A leucine, its greasy side chain set among glutamates and glutamines, stands out on one helix of our target, a TfoX/Sxy family DNA transformation protein from Bacteroidota.

The target sequence: MNTLSNIKNIGPKTVQMLHDIGISSLEDLLQADYREIKKRLIARGIRPHLNMFYAIEMGLQNRTWHSITEQEKREIQHILGMAE

The starting design, a helical minibinder of 81 residues: SEVFTRLFLKLGDVADSGDSRAWRDYEREVDAAVDRGELDAQQLALLKEQSEKLARYYGQFKDPAARELAAALERFRRRLQ

Co-folded model of the target and the binder:
Amino acid sequence: MNTLSNIKNIGPKTVQMLHDIGISSLEDLLQADYREIKKRLIARGIRPHLNMFYAIEMGLQNRTWHSITEQEKREIQHILGMAE
Amino acid sequence: SEVFTRLFLKLGDVADSGDSRAWRDYEREVDAAVDRGELDAQQLALLKEQSEKLARYYGQFKDPAARELAAALERFRRRLQ
Repeated sequence: MNTLSNIKNIGPKTVQMLHDIGISSLEDLLQADYREIKKRLIARGIRPHLNMFYAIEMGLQNRTWHSITEQEKREIQHILGMAE
Repeated sequence: SEVFTRLFLKLGDVADSGDSRAWRDYEREVDAAVDRGELDAQQLALLKEQSEKLARYYGQFKDPAARELAAALERFRRRLQ
């Protein structure tokens, strides 16, 4: 059973995308470095978007995706070396 | 693990409830899972880290109810030490 489908804010497309890069469980996702996820997506020809990482972080915290703060966004942007 | 996944995701709901009975039941569930060997040290560390993130989120608000939610999360976090 794919435990990723139980995570708030994460729809079937994101679940499949994570599956494709070897992330099939919550534990896989929690252990994954966001930088590594970005790297794997690029290797598969998938353009990484900040909104996906925001949705993942909020889902992990069981918060609605619109609840993310500007500070939390900046932290994720810093980790990924990405800007809006 | 199915048990860890449930307990990890449930933490957010319990925290948002502001309900002391929900906390007692949740803490009992976590303790039982540890006793049955269904949560290991790394999984407990992940619960602790998540409680820290949630406490930081609720603690940024001036609202007294939000501060109480953050305080409950901090008590849970310390319990996992």

Every structure here, and every verdict on whether an edit helps, harms or preserves binding, is computed rather than measured. Each candidate is made from the best design so far, called the template, and compared with it.

## Candidate 1

Problem: Would F8M/Q43K/L54F be a gain or a loss for binding to the target?

Solution: A predicted loss. The edits remove an aromatic ring from binder helix 1 and add a charge and a ring to helix 3. Neither design docks convincingly, so contacts cannot tell us why.

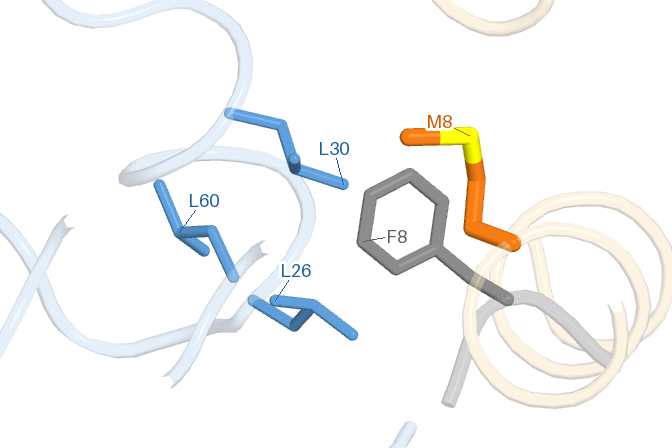
F8M near target Leu26, Leu30 and Leu60, with the old side chain gray, the new one orange and target residues blue. Here and below, any dashes link polar atoms that lie close in one sampled model; the text counts only contacts that most of the models share.

## Candidate 2

Problem: Is the Q60E variant going to bind the target worse?

Solution: No, about equally, by prediction. An amide on binder helix 3 becomes an acid of similar size, and the binder's placement remains uncertain. We keep the starting design.

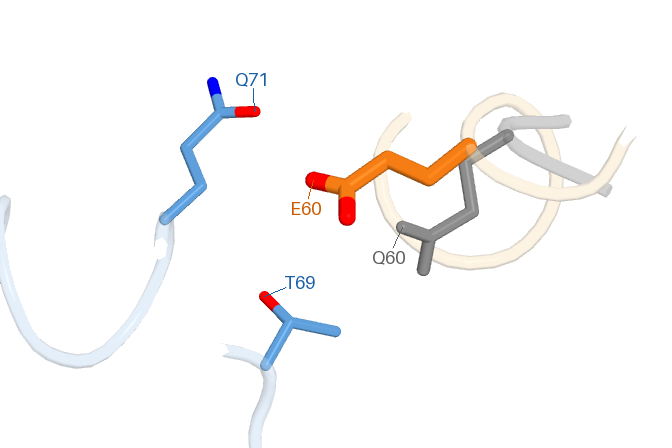
Q60E near target Thr69 and Gln71.

## Candidate 3

Problem: Assess whether L46S/Q50R/Y57E is likely to gain or lose affinity.

Solution: Likely to lose affinity. Binder helix 3 becomes much more polar, which may cost it packing surface, but neither design has a reliable pose in which to check.

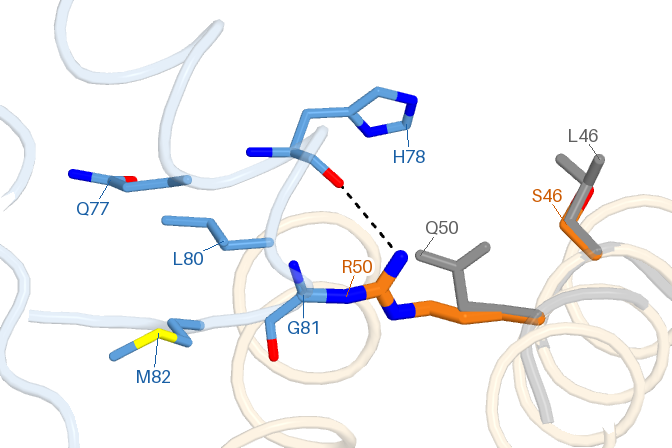
Q50R and L46S near target Gln77, His78 and Leu80, with the template laid onto the candidate's pose.

## Candidate 4

Problem: Would F4L be a gain or a loss for binding?

Solution: Neither one, as computed. The new Leu4 on binder helix 1 rests against target Glu27, but that contact brings no clear advantage, and the edit is set aside.

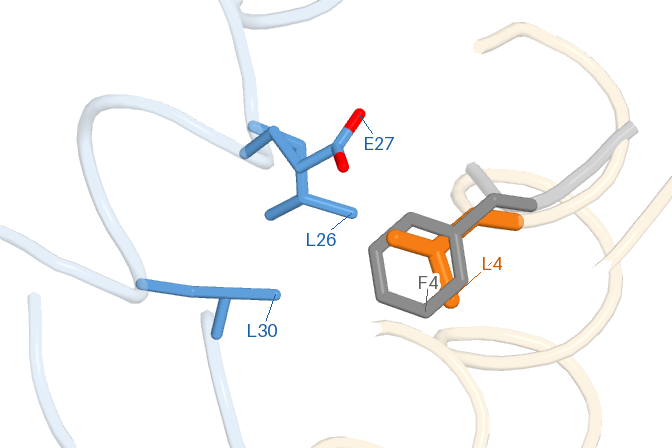
F4L beside target Leu26, Glu27 and Leu30.

## Candidate 5

Problem: Is L46F/Y57F going to bind worse?

Solution: Yes, it is predicted to. Binder helix 3 gains bulk at position 46 and loses a hydroxyl at 57. With no trustworthy contacts, we cannot divide the blame.

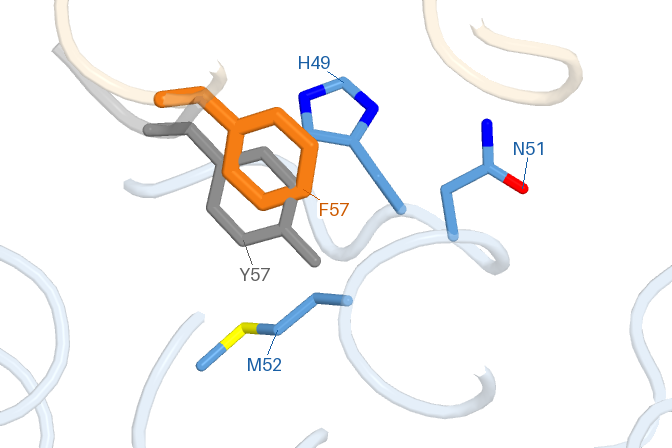
Y57F near target His49, Asn51 and Met52, with the template laid onto the candidate's pose.

## Candidate 6

Problem: Assess whether Q50L is likely to gain or lose affinity.

Solution: Likely to gain affinity. The previously unsettled binder now has a defined pose, with Leu50 on helix 3 against target Gln61. Even a polar glutamine offers methylene groups to pack on, and leucine plausibly covers them without burying polar atoms of its own. Q50L enters the template.

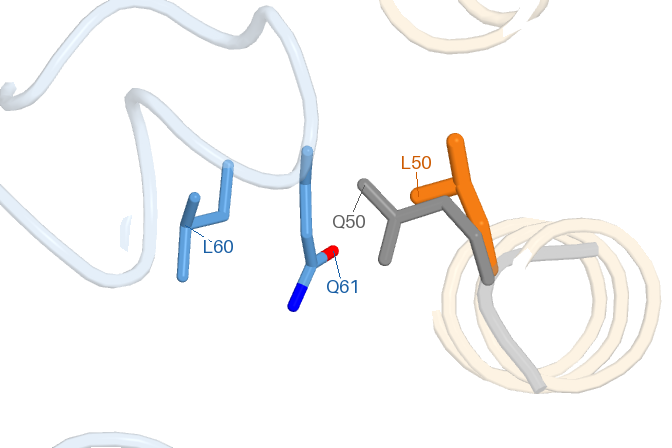
Q50L beside target Leu60 and Gln61.

## Candidate 7

Problem: Would F4L/D16Q/E49K be a gain or a loss?

Solution: A large predicted gain. The pose shifts, and binder residue 4 keeps target Glu27 while releasing Leu30. Binder positions 16 and 49 have no lasting contact before or after. Removing two acids and adding a lysine may suit this glutamate-rich site, although no edit is isolated. All three carry forward.

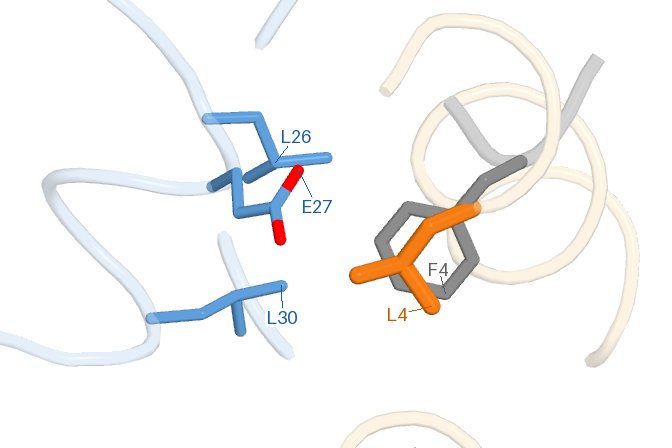
F4L beside target Leu26, Glu27 and Leu30.

## Candidate 8

Problem: Is Y57R going to bind worse?

Solution: Yes, far worse, by prediction. Tyr57 on binder helix 3 lies against target loop residues Arg63 and Thr69, whereas the arginine variant has no dependable pose. A flat ring probably suits target Arg63, which another positive charge would repel. Tyrosine stays.

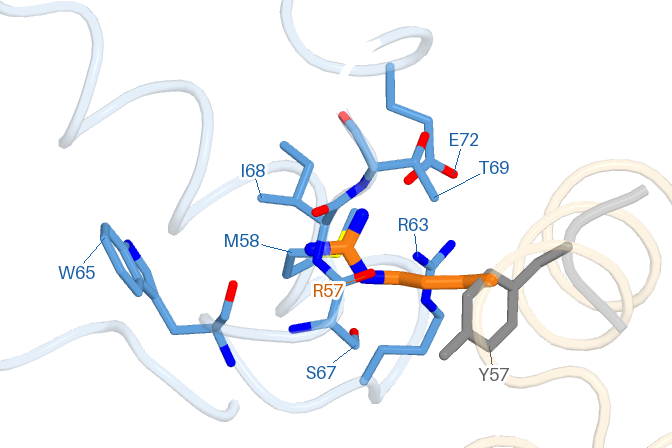
Y57R near target Arg63, Trp65 and Thr69, with the candidate laid onto the template's pose.

## Candidate 9

Problem: Assess whether L9I is likely to gain or lose affinity.

Solution: Likely to lose affinity. Either residue on binder helix 1 makes a backbone hydrogen bond with target Asn62, so the contacts leave this unexplained. Perhaps isoleucine, which branches close to the backbone, fits the helix less well.

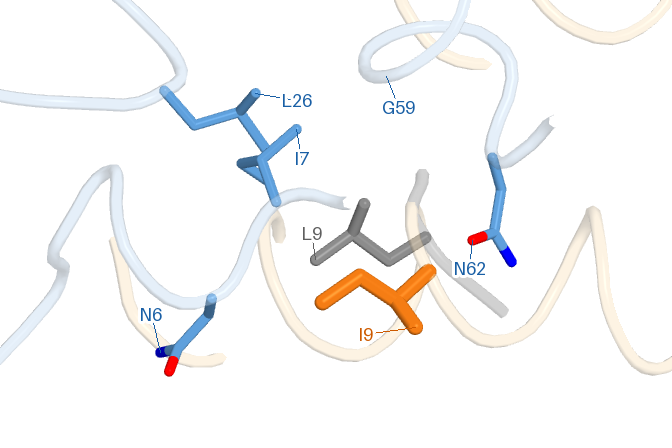
L9I near target Ile7, Leu26 and Asn62.

## Candidate 10

Problem: Would E52G be a gain or a loss?

Solution: Neither one, as modelled. Position 52 on binder helix 3 does not engage the target with either residue. Binder Glu2 newly touches target Met1 without evident benefit, and the template stands.

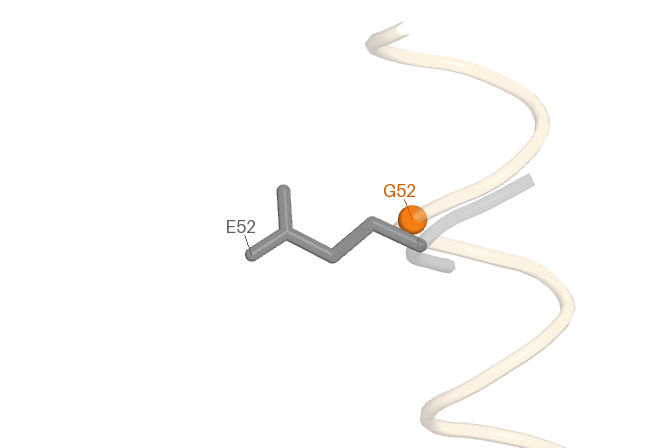
E52G, with no target residue near enough to draw.

## Candidate 11

Problem: Is L9E/L54V/Y57H going to bind worse?

Solution: Yes, predicted binding is far worse. Binder residue 9 loses its backbone bond with target Asn62, residue 54 leaves target Arg63, and residue 57 keeps target Arg63 but loses Thr69. Binder Thr5 and Phe8 also release target Leu26 and Leu30, respectively, while binder Leu50 slides from target Gln61 to Leu30. The disruption seems to spread across both contacting helices, and no single edit can be blamed.

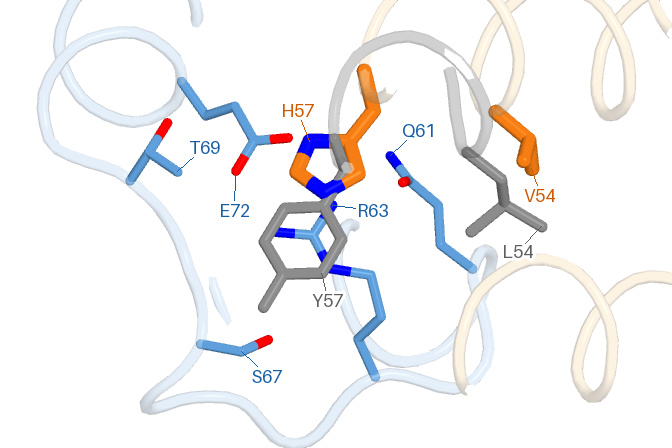
Y57H and L54V near target Gln61, Arg63 and Thr69.

## Candidate 12

Problem: Assess whether L46H is likely to gain or lose affinity.

Solution: Likely to gain affinity. Both side chains reach from binder helix 3 to target Leu30, so no new partner explains it. Histidine may cover that leucine while better tolerating polar surroundings. His46 joins the template.

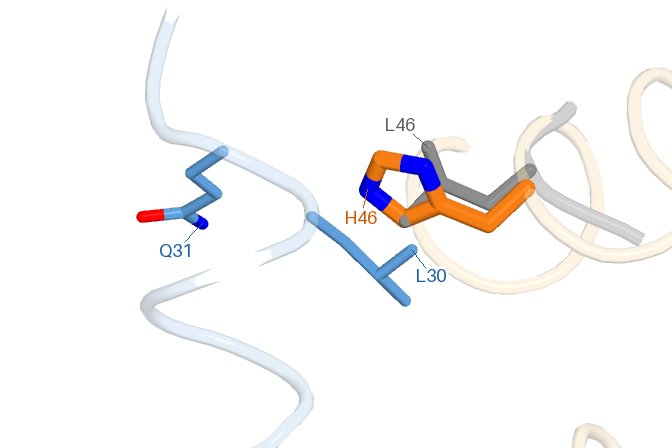
L46H beside target Leu30 and Gln31.

## Candidate 13

Problem: Would Q43H be a gain or a loss?

Solution: Neither one is predicted. Histidine on binder helix 3 preserves glutamine's hydrogen bond to target Glu27 and adds packing against it. Either donor apparently serves, and we keep glutamine.

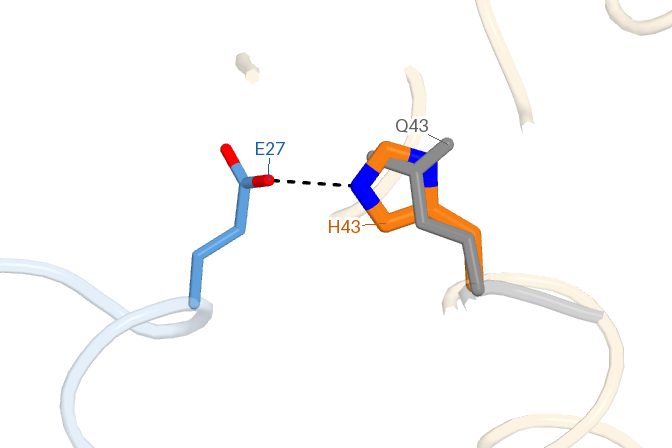
Q43H beside target Glu27.

## Candidate 14

Problem: Is L4F going to bind worse?

Solution: No, about equally, as computed. Restoring the ring on binder helix 1 retains target Glu27 and regains Leu30. The wider reach makes little difference, so leucine remains.

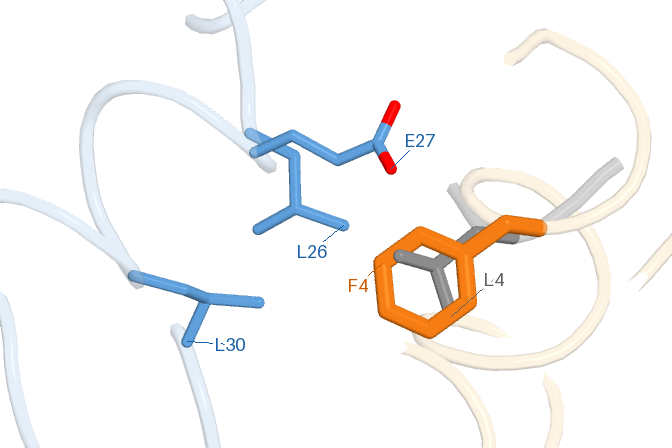
L4F beside target Leu26, Glu27 and Leu30.

## Candidate 15

Problem: Assess whether L4F/D13Q is likely to gain or lose affinity.

Solution: Likely to gain affinity. Binder Phe4 again reaches target Leu30, but L4F alone is neutral, which points to D13Q, at least in this pairing. On binder helix 1, residue 13 now packs against target Asn62 instead of hydrogen bonding to it. Binder Gln16 gains a hydrogen bond to that asparagine as Leu9 loses its own, and binder Leu54 moves from target Arg63 to Gln61. Removing another acid may also help. Both edits carry forward.

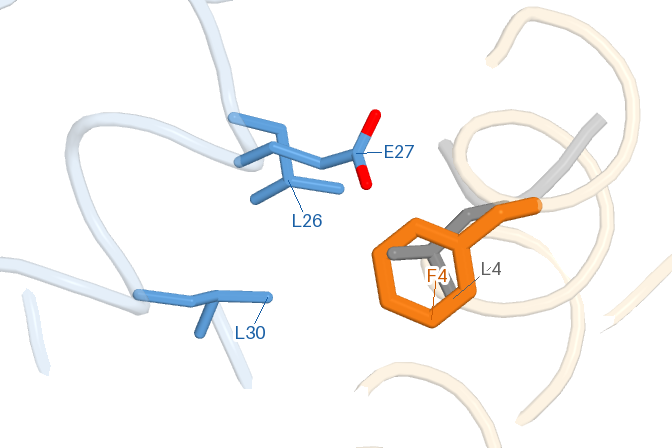
L4F near target Leu26, Glu27 and Leu30.

## Candidate 16

Problem: Would R28Q/F61Q be a gain or a loss?

Solution: Neither one, by prediction. These binder positions, in helix 2 and a loop, make no persistent contact in either design. Binder Gln60 gains a hydrogen bond to target Gln71, while binder Thr5 leaves target Thr3 and binder Gln16 loses its bond to target Asn62. The changes may offset each other, and the template is unchanged.

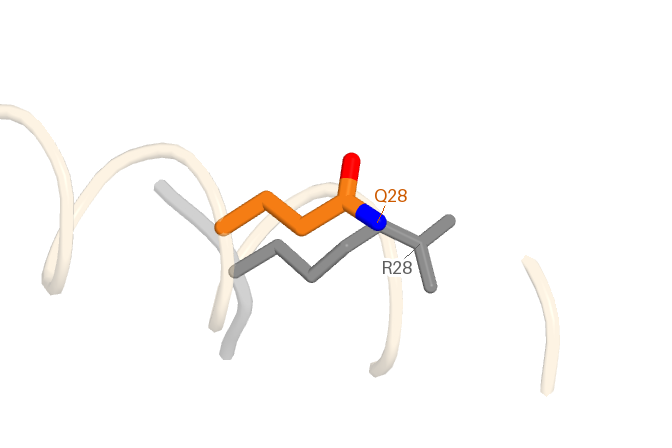
R28Q, with no target residue near enough to draw.

## Candidate 17

Problem: Is D63E/L73R going to bind worse?

Solution: Yes, far worse, as modelled. Neither Asp63 in a binder loop nor Leu73 on binder helix 4 holds the target, yet the candidate no longer docks reliably. Replacing leucine with a charge might disturb the binder's own core, though the edits are not tested separately.

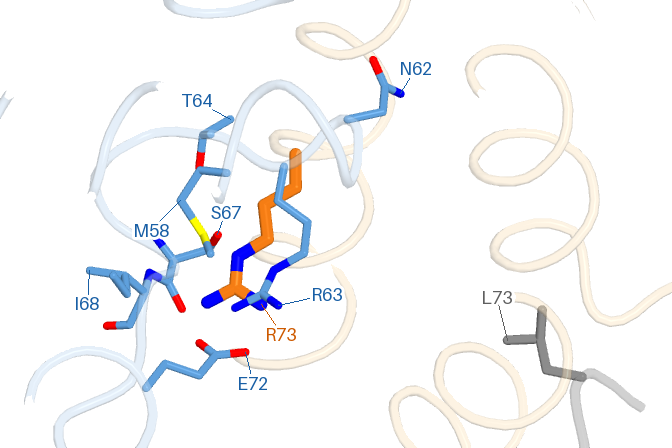
L73R with target Asn62, Arg63 and Thr64, the candidate laid onto the template's pose.

## Candidate 18

Problem: Assess whether F8Y/R56E is likely to gain or lose affinity.

Solution: Likely to lose affinity. Residue 8 on binder helix 1 still nestles against target Leu26, Leu30 and Leu60, but brings a hydroxyl to that oily patch. On binder helix 3, Arg56's salt bridge with target Glu75 gives way to acid facing acid. Either change could account for the loss.

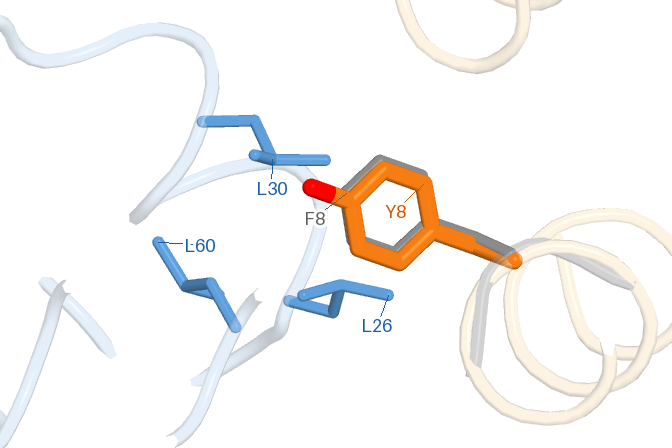
F8Y beside target Leu26, Leu30 and Leu60.

## Candidate 19

Problem: Would Q16S be a gain or a loss?

Solution: A large predicted loss. Gln16 on binder helix 1 hydrogen bonds to target Asn62, whereas serine finds no stable partner and the binder sits differently. Shorter reach may matter, but candidate 16 loses the same bond without evident cost, so that bond is probably only part of the explanation.

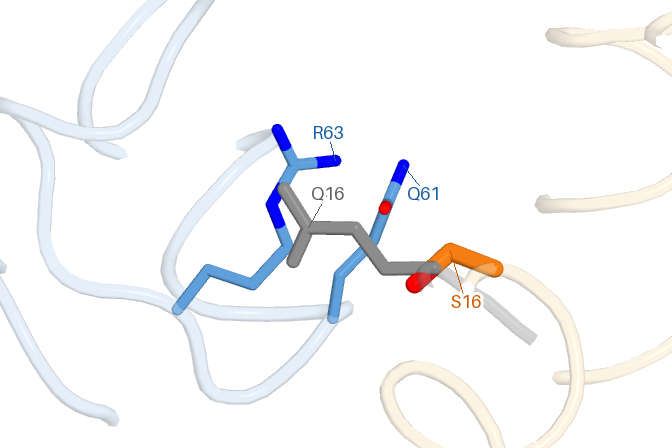
Q16S near target Gln61 and Arg63, with the template laid onto the candidate's pose.

## What the predictions favor

The best design is candidate 15, which carries D13Q/D16Q/L46H/E49K/Q50L and has its original Phe4 restored. It is predicted to bind far better than the start, through a confidently modelled interface.

Its sequence: SEVFTRLFLKLGQVAQSGDSRAWRDYEREVDAAVDRGELDAQQLAHLKKLSEKLARYYGQFKDPAARELAAALERFRRRLQ

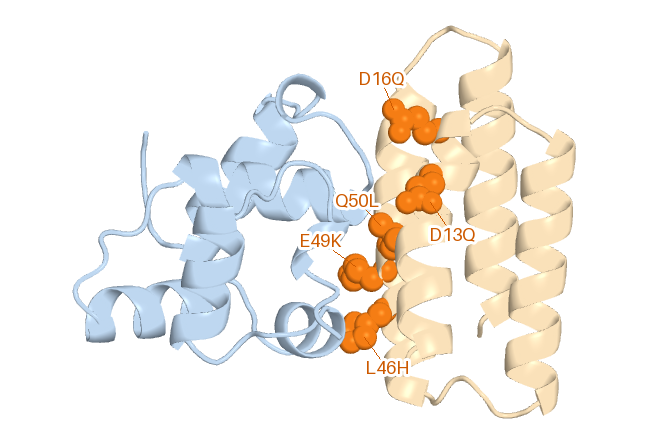
The final complex, with the target pale blue, the binder pale orange and side chains that differ from the start as orange spheres.

On binder helix 1, the predictions favor nonpolar cover for the target's leucines. Phe8 meets target Leu26, Leu30 and Leu60, with binder Thr5 alongside and either phenylalanine or leucine at position 4. Further along, they favor leucine at 9 and neutral glutamines at 13 and 16, facing target Asn62.

On binder helix 3, they favor a hydrogen bond donor at 43 for target Glu27, histidine at 46 for target Leu30, leucines at 50 and 54 for target Gln61, and tyrosine at 57 for target Arg63 and Thr69. Binder Lys53 and Arg56 supply positive partners for target Glu57 and Glu75.

They disfavor arginine at binder position 57, serine at 16 and isoleucine at 9. Less certainly, because these edits come in groups, they also argue against a hydroxyl on ring 8, an acid at 56 and a charge in place of binder Leu73.